The target is the cellobiose-specific IIB component of a PTS system from Erysipelotrichales.

Target sequence: MNILLVCACGASTSILVEAMKNALTESEADWFIEAKSIQEVKESVGKYDVILMAPQIRYQRKMLEEIAAPYDIRVLDIDSVAYGTCNGEKILNSVRSL

Starting antibody Fv, with VH and VL each numbered sequentially: VH: EVQLVESGAEVKKPGSSVKVSCKASGYTFTDYWMHWVRQAPGQGLEWMGGIDPDYDKAYYAQKFQGRVTITADESTSTAYMELSSLRSEDTAVYYCARLTYSDDPDEDVWGQGTTVTVSS VL: QSALTQPASVSGSLGQSVTISCTGTSSGIGGYGKVSWYQQHPGKAPNLMIYENKRPSGVSNRFSGSKSGNTASLTISGLQAEDEADYYCSSVTILGLLVFGGGTKLTVL

Here is the predicted structure of the unmutated complex.
């Protein structure tokens, strides 16, 4: 599973990505997780299986879905509370329920 | 031409509800969020909430959580804001707005505003 | 309470330049939130003047926007009488909520 977090990108982004990695189970050991800004997504979106959309950029969902559509990539909202508290486990549960 | 046309002015009693409509035209209604912003007399702009009409999903400012309901009707290209349990402090002009999301500032469009007066 | 702080008022003389500040917390403007500036004349709906550093069509190039750290700035050069209005910044919080600053009344002397 290749997971892309799309965010406004800042210092808190790396903390969240690490919290998600730390919440991976043994069966998820080969999952790949990284974060990019919305400007960076167009260049490399095809390598991901799912996009997680940060709350700060939710108003740009339509743009993300248009970028993702040729590759059949799902765009999921990140829960605002989980994002704000860096709850990596809760964020991963959205991917696990696909 | 992109337009947002709001319903007419309302006079309400305390404890009642008001539902303001915002009719959109000149664009694909589901491509943009619709926001609701109010302004009490002599006060600043206050975001109440917004809706993504494509997914029928609304988000609210904490202050209004539990009293405001924002909905959208795709078939009529109309958004609605309903505010319940009205108080005199809810006297304000209520705007709907389509705000830019694609870094194009020409996407920003506001309704004319709806005056809601709450008085006994 | 607004997450965006603006001065309550600023003033300038005809032909001068003024700058209106908008300061967020570290979880707001800090290089990541897109900042909008609105002008509002009495009895009118707000009008977008600046989105980040971009102007809508029809907005004079006397208006410019900039951002450094947690502070965004609207600069109006060559002040004219019609610039006398209320000015609001807006952005999106880390929780994805839209916010407006408290507003700044610009007086042209």
């Amino acid at each position: 599973m290749n997971i892309l977090l799309v965010c406004a990108c800042g210092a808190s982004t790396s903390i969240l990505v690490e919290a998600m990695k730390n919440a991976l189970t043994e069966s998820e050991a080969d999952w790949f997780i990284e974060a990019k800004s919305i400007q960076e997504v167009k260049e490399s979106v095809g390598k991901y299986d799912v996009i997680l959309m940060a709350p700060q950029i939710r108003y740009q969902r339509k743009m993300l879905e248009e970028i993702a559509a040729p590759y059949d990539i799902r765009v999921l909202d990140i829960d605002s509370v989980a994002y704000g508290t860096c709850n990596g486990e809760k964020i991963l549960n959205s991917v696990r329920s696909l | 031409e992109v337009q947002l046309v709001e319903s007419g002015a309302e006079v309400k009693k305390p404890g009642s509800s008001v539902k303001v409509s915002c009719k959109a035209s000149g664009y694909t209604f589901t491509d943009y969020w619709m926001h609701w912003v109010r302004q009490a007399p002599g006060q600043g702009l206050e975001w109440m909430g917004g809706i993504d009409p494509d997914y029928d999903k609304a988000y609210y400012a904490q202050k209004f959580q539990g009293r405001v309901t924002i909905t959208a009707d795709e078939s009529t290209s109309t958004a609605y804001m309903e505010l319940s349990s009205l108080r005199s402090e809810d006297t304000a002009v209520y705007y709907c707005a389509r705000l830019t999301y694609s870094d194009d500032p020409d996407e920003d469009v506001w309704g004319q505003g709806t005056t809601v007066t709450v008085s006994s | 309470q607004s997450a965006l702080t603006q001065p309550a008022s600023v003033s300038g003389s005809l032909g001068q330049s003024v700058t209106i500040s908008c300061t967020g917390t570290s979880s707001g403007i800090g290089g990541y939130g897109k900042v909008s500036w609105y002008q509002q004349h009495p009895g009118k709906a707000p009008n977008l003047m600046i989105y980040e550093n971009k102007r809508p069509s029809g907005v004079s190039n006397r208006f410019s926007g900039s951002k450094s750290g947690n502070t965004a700035s609207l600069t109006i050069s060559g002040l004219q009488a019609e610039d006398e209005a209320d000015y609001y910044c807006s952005s999106v919080t880390i929780l994805g909520l839209l916010v407006f600053g408290g507003g700044t009344k610009l007086t042209v002397l």

All structures, and every effect on binding described here, are computed rather than measured.

The first mutant, VH D52Q, gives a large predicted loss of binding. VH D52, in CDR-H2, only grazes target R61, yet with glutamine the antibody can no longer be placed reliably. The negative charge may suit this basic patch, although so slight a contact hardly explains the size of the loss. The starting design remains the parent sequence.

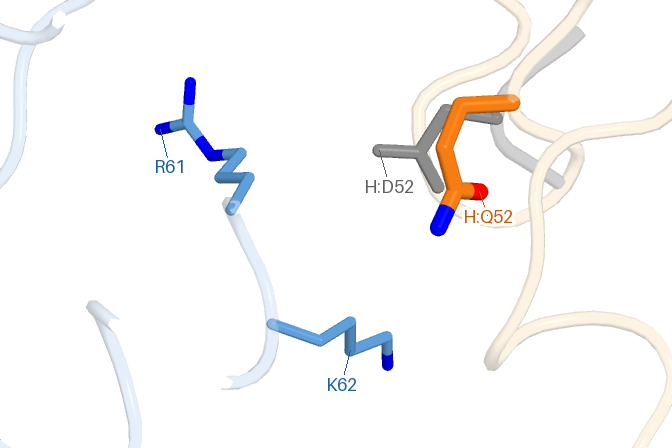
VH D52Q beside target R61 and K62, with the old side chain gray, the new one orange and target residues blue. These views use one predicted model apiece and draw its polar contacts as dashes; the text goes by what most predictions agree on, which may be fewer bonds.

With VH Y55R and Y101Q, predicted binding is improved. VH Y55 lies against target R61 and E65 and hydrogen-bonds to the latter. Arginine stays against R61, despite their like charges, and forms a salt bridge with target D77. In CDR-H3, glutamine gives up the tyrosine's packing against target K62 and its backbone hydrogen bond to Q60. The new ion pair may outweigh these losses, though neither substitution is tested alone. Both enter the parent sequence.

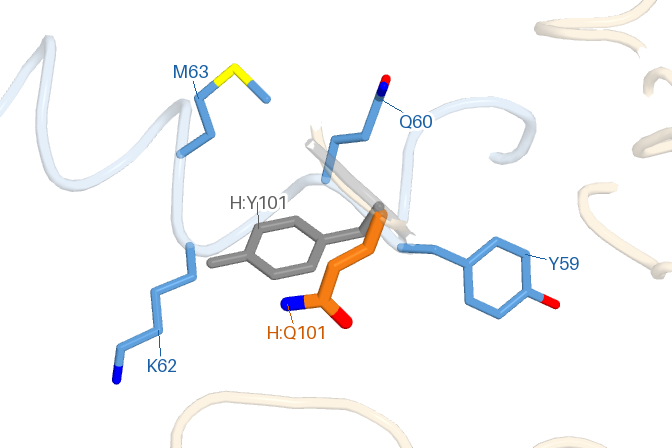
VH Y101Q with target Y59, Q60, K62 and M63.

VL I94L is predicted to be harmless but offers no advantage, and is not retained. In CDR-L3, isoleucine rests against target Y83, whereas leucine only brushes target S12, P55, Q56 and Y83. The exact fit of this aliphatic side chain seems to matter little.

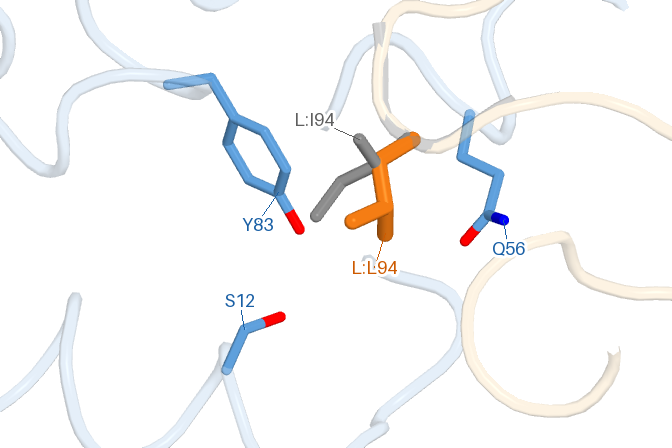
VL I94L near target S12, Q56 and Y83.

Pairing VL Y51F with V92L makes predicted affinity fall sharply. In the parent sequence, framework residue VL Y51 scarcely reaches target Q60, while VL V92 fits against target Q56 and Y59. The mutant yields no dependable complex and is discarded. Leucine may crowd a site suited to valine, but the lost tyrosine hydroxyl could also contribute.

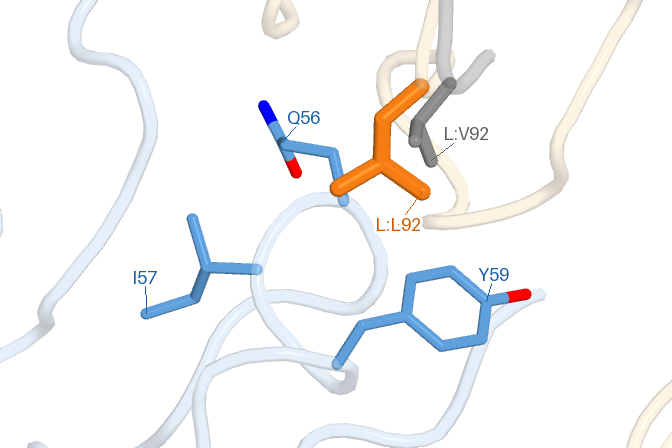
VL V92L superimposed on the parent pose, with target Q56, I57 and Y59.

The combination of VH D54W with VL K34S and L97F leaves predicted binding essentially unchanged. Tryptophan removes a salt bridge to target K62 and finds no lasting contact of its own, while both VL positions touch the target only lightly before and after. The bridge thus appears dispensable, at least in this combination. The parent sequence stands.

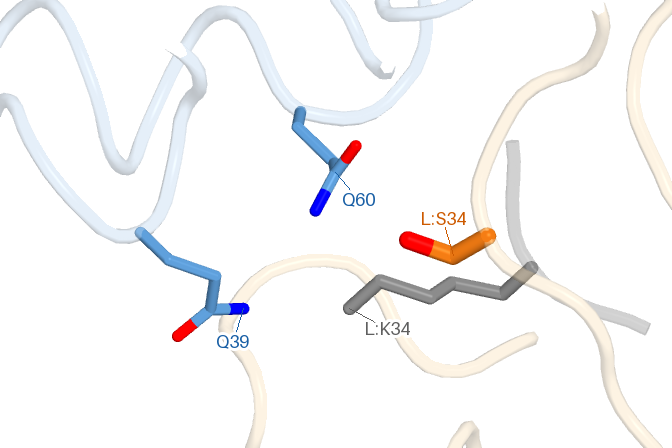
VL K34S beside target Q39 and Q60.

VH D54S, Y59F and S102I together bring a predicted loss and are not kept. Serine forfeits the bridge to target K62, phenylalanine preserves packing against target R58, and isoleucine makes fuller contact with target M63. Since the preceding mutant tolerates losing the same bridge, the missing hydroxyl or the bulkier CDR-H3 residue may be responsible; the contacts do not settle this.

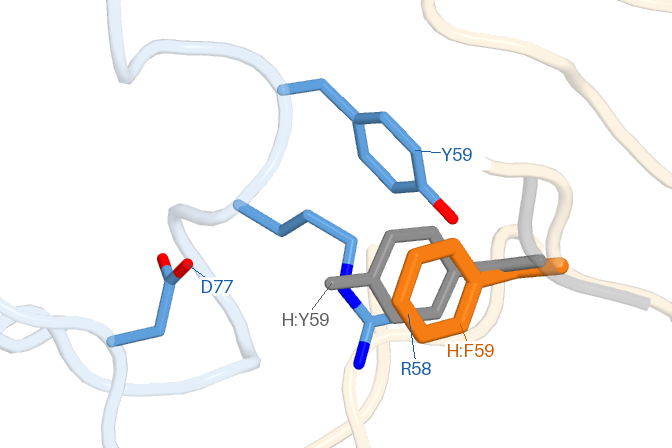
VH Y59F with target R58, Y59 and D77.

When VH R55Y accompanies VL L95E and G96E, predicted binding is greatly reduced. No reliable pose emerges, and the mutant is dropped. The reversion removes the charge that pairs with target D77. The glutamates put adjacent negative charges into CDR-L3, where the backbone of VL G96 hydrogen-bonds to target R58 and Y59, an approach that may leave little room for a side chain.

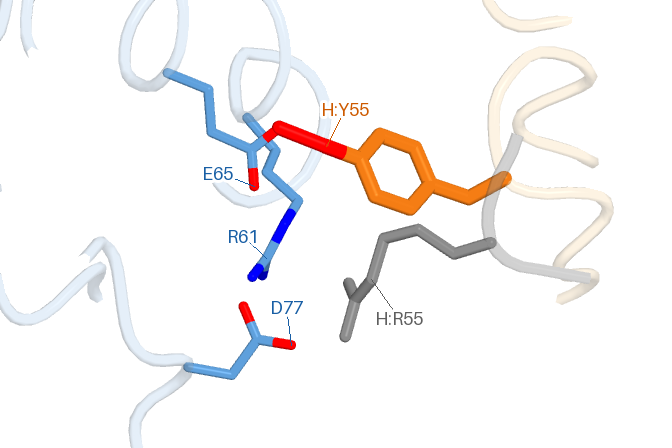
VH R55Y near target R61, E65 and D77.

VH D31S and H35I, combined with VL G31T, are predicted to be neutral and are not adopted. The VH substitutions respectively remove a salt bridge to target K62 and packing against target Y59, and VL position 31 loses a backbone hydrogen bond to target Q56. New salt bridges may compensate, linking VH D52 and D54 to target R61, and VH R55 to target E65.

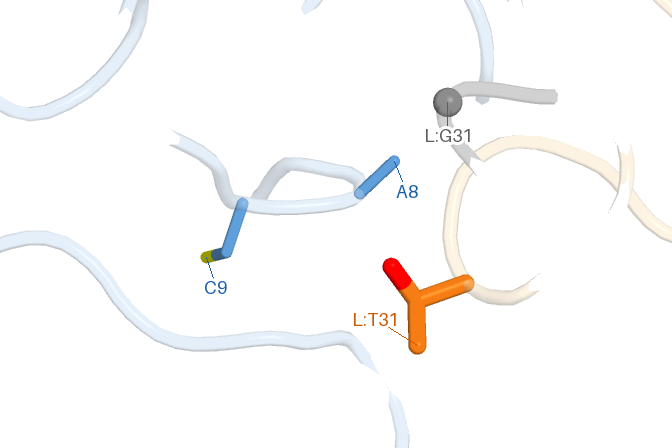
VL G31T beside target A8 and C9, with the parent binder superimposed on the mutant pose.

A mutant carrying VH R55F with VL V92D and G96I suffers a large predicted loss. Phenylalanine lies along target R61, K62 and E65 but cannot bridge to D77. VL position 92 exchanges packing against target Q56 and Y59 for a salt bridge with R58, and VL position 96 loses its backbone hydrogen bonds. The antibody shifts, and VH Y59 leaves target R58. The new contacts apparently cannot replace the original CDR-L3 fit, and the parent sequence is kept.

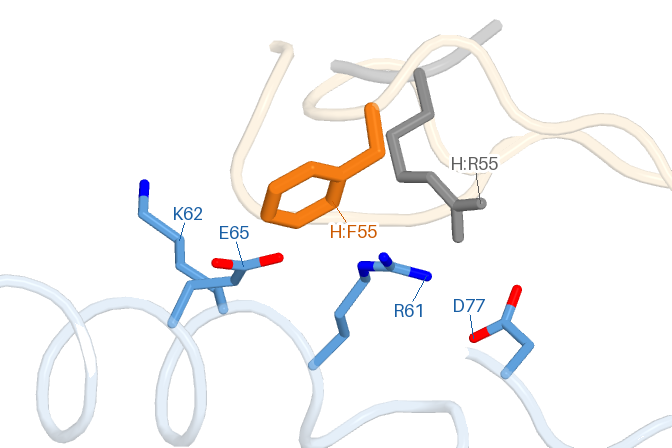
VH R55F with target R61, K62, E65 and D77.

VH Y59E with VL V92S is predicted to be very harmful and is set aside. In the parent sequence, the tyrosine lies against target R58 and the valine against target Q56 and Y59; the mutant has no well-defined pose. Although glutamate could in principle pair with arginine, the result suggests that these positions are better served by packing surface than by added polarity.

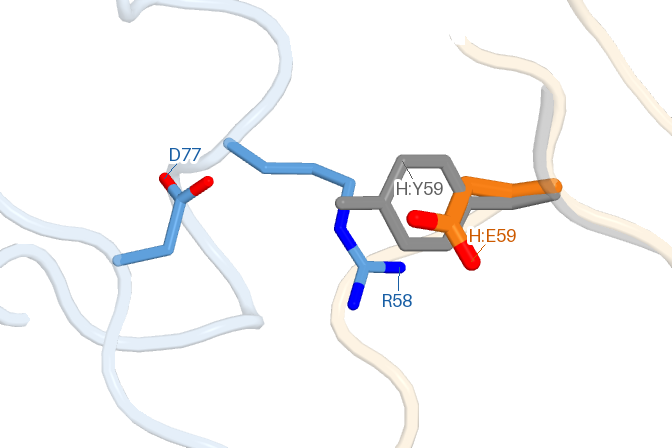
VH Y59E overlaid on the parent pose, with target R58 and D77.

For VH W33I with VL G30T, predicted affinity falls steeply. The CDR-H1 tryptophan spans target R58 and Y59, whereas the glycine merely skims target G10. Loss of the broad indole ring is the likelier cause, though there is no trustworthy model of the mutant complex to confirm it. Neither substitution is retained.

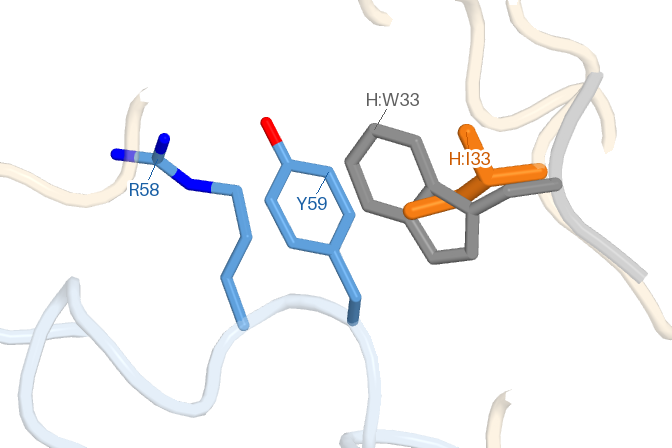
VH W33I beside target R58 and Y59.

VL Y32G, T93N and L98I produce a predicted gain and join the parent sequence. VL positions 32 and 93 remain in light contact near target A8 and Q56, respectively, while isoleucine settles against target Y59, which leucine hardly reaches. Elsewhere, VH Q101 gains a backbone hydrogen bond to target Q60, and VL I94 meets target G84. Closer seating around target Y59 may explain the gain, but no single substitution can be credited.

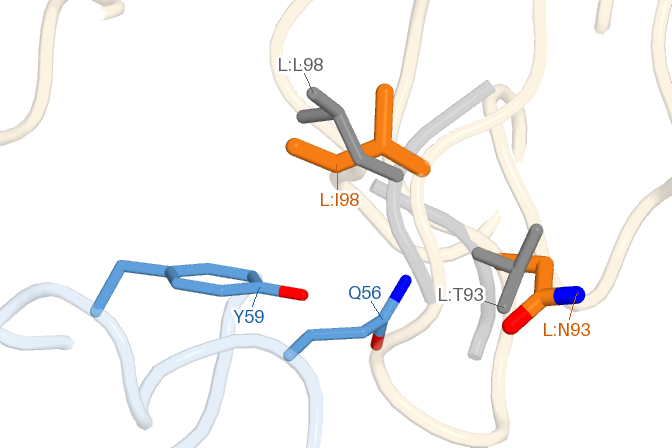
VL L98I and T93N with target Q56 and Y59.

Introducing VL G96L and I98W strongly reduces predicted binding, so the parent sequence stays. Tryptophan still contacts target Y59, and leucine meets target Q56 and R58, but the glycine's backbone hydrogen bonds disappear. VH W33 and Y59 also lose their packing against target R58, as does VH H35 against target Y59. The added bulk plausibly pries VH away from these residues.

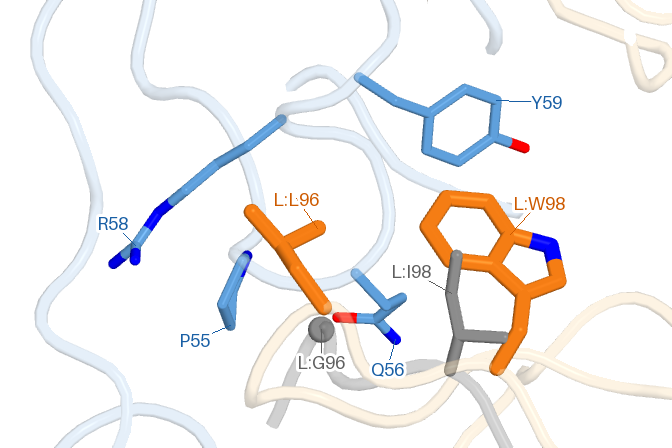
VL G96L and I98W near target P55, Q56, R58 and Y59.

VH W33D, together with VL G32W and I94Y, causes a severe predicted loss and is not carried forward. No convincing complex is obtained. Aspartate removes the ring that covers target R58 and Y59, while the larger VL residues may crowd target A8 and C9 at one site and Y83 and G84 at the other.

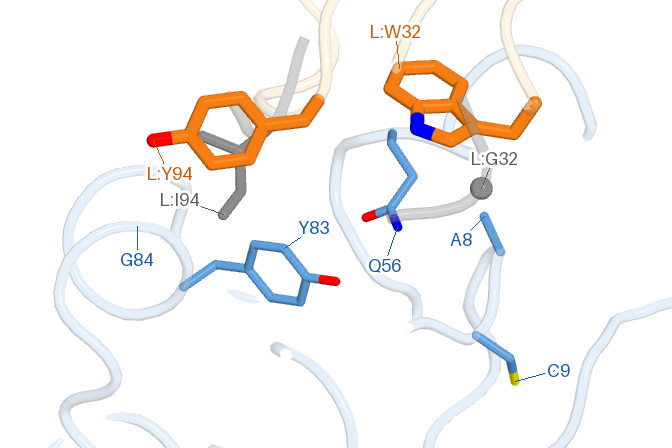
VL I94Y and G32W with target A8, C9, Q56, Y83 and G84.

On its own, VH W33M is predicted to be highly harmful. Methionine maintains contact with target Y59 but loses R58. Hydrophobicity alone therefore seems insufficient, probably because a flat aromatic face can engage both arginine and tyrosine. This reading also fits the isoleucine and aspartate mutants, and tryptophan is retained.

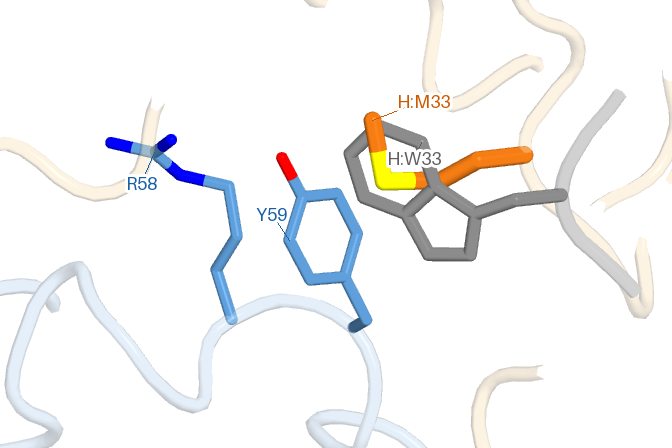
VH W33M beside target R58 and Y59.

With VL G28D, predicted affinity rises, and the substitution is adopted. The CDR-L1 glycine lightly touches target Q56, and aspartate makes no persistent target contact. VL G32 gains a backbone hydrogen bond to target Q56, while VL V92 loses its packing there and VH Q101 loses its hold on target Y59 and Q60. An indirect effect on loop shape is possible, but the contacts do not clearly explain the gain.

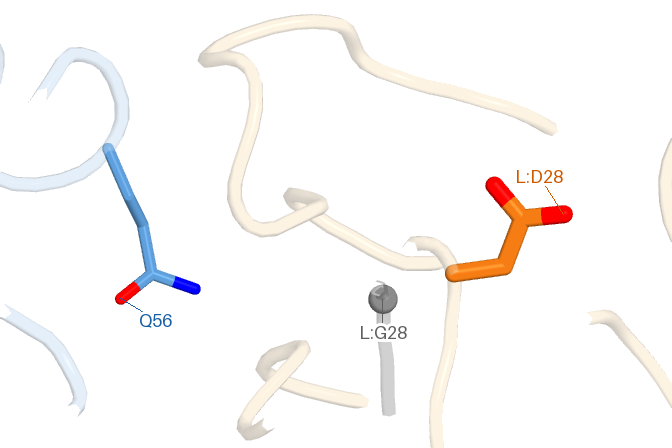
VL G28D near target Q56.

The best design of the series carries VH Y55R and Y101Q with VL G28D, Y32G, T93N and L98I. Its interface is modelled with confidence, and its predicted binding is far better than that of the starting antibody.

Final sequence: VH: EVQLVESGAEVKKPGSSVKVSCKASGYTFTDYWMHWVRQAPGQGLEWMGGIDPDRDKAYYAQKFQGRVTITADESTSTAYMELSSLRSEDTAVYYCARLTQSDDPDEDVWGQGTTVTVSS VL: QSALTQPASVSGSLGQSVTISCTGTSSDIGGGGKVSWYQQHPGKAPNLMIYENKRPSGVSNRFSGSKSGNTASLTISGLQAEDEADYYCSSVNILGLIVFGGGTKLTVL

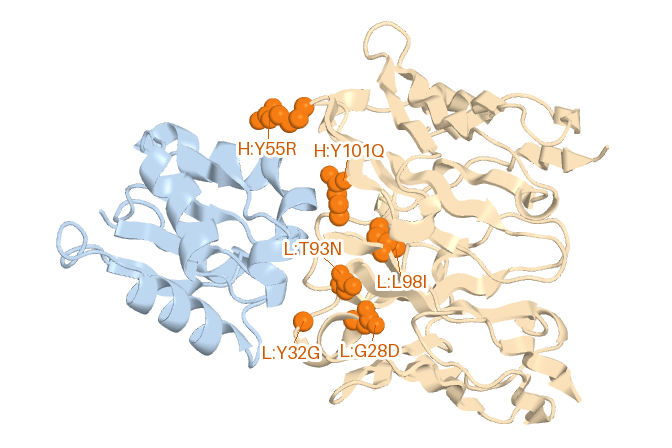
The final complex, with the target pale blue, the binder pale orange and side chains that differ from the start as orange spheres.

The predictions favor a binder built around target R58 and Y59. The clearest preference is for tryptophan at VH 33, supported by tyrosine at VH 59 and a compact valine at VL 92. Glycine at VL 96 appears to let CDR-L3 approach closely, with backbone hydrogen bonds from VL 92, 95 and 96 reaching target Q56, S80 and Y59, respectively. VL G32 also bonds to target Q56. Charge pairing completes the interface: arginine at VH 55 meets target E65 in the final model and D77 in an earlier one, while VH D31 forms a seemingly replaceable bridge to target K62. The predictions argue against replacing VH W33 with a nonaromatic residue or VH D52 with glutamine. On the evidence of combined substitutions only, they also disfavor glutamate at VH 59, a larger or polar residue at VL 92, and a bulky or charged side chain at VL 96.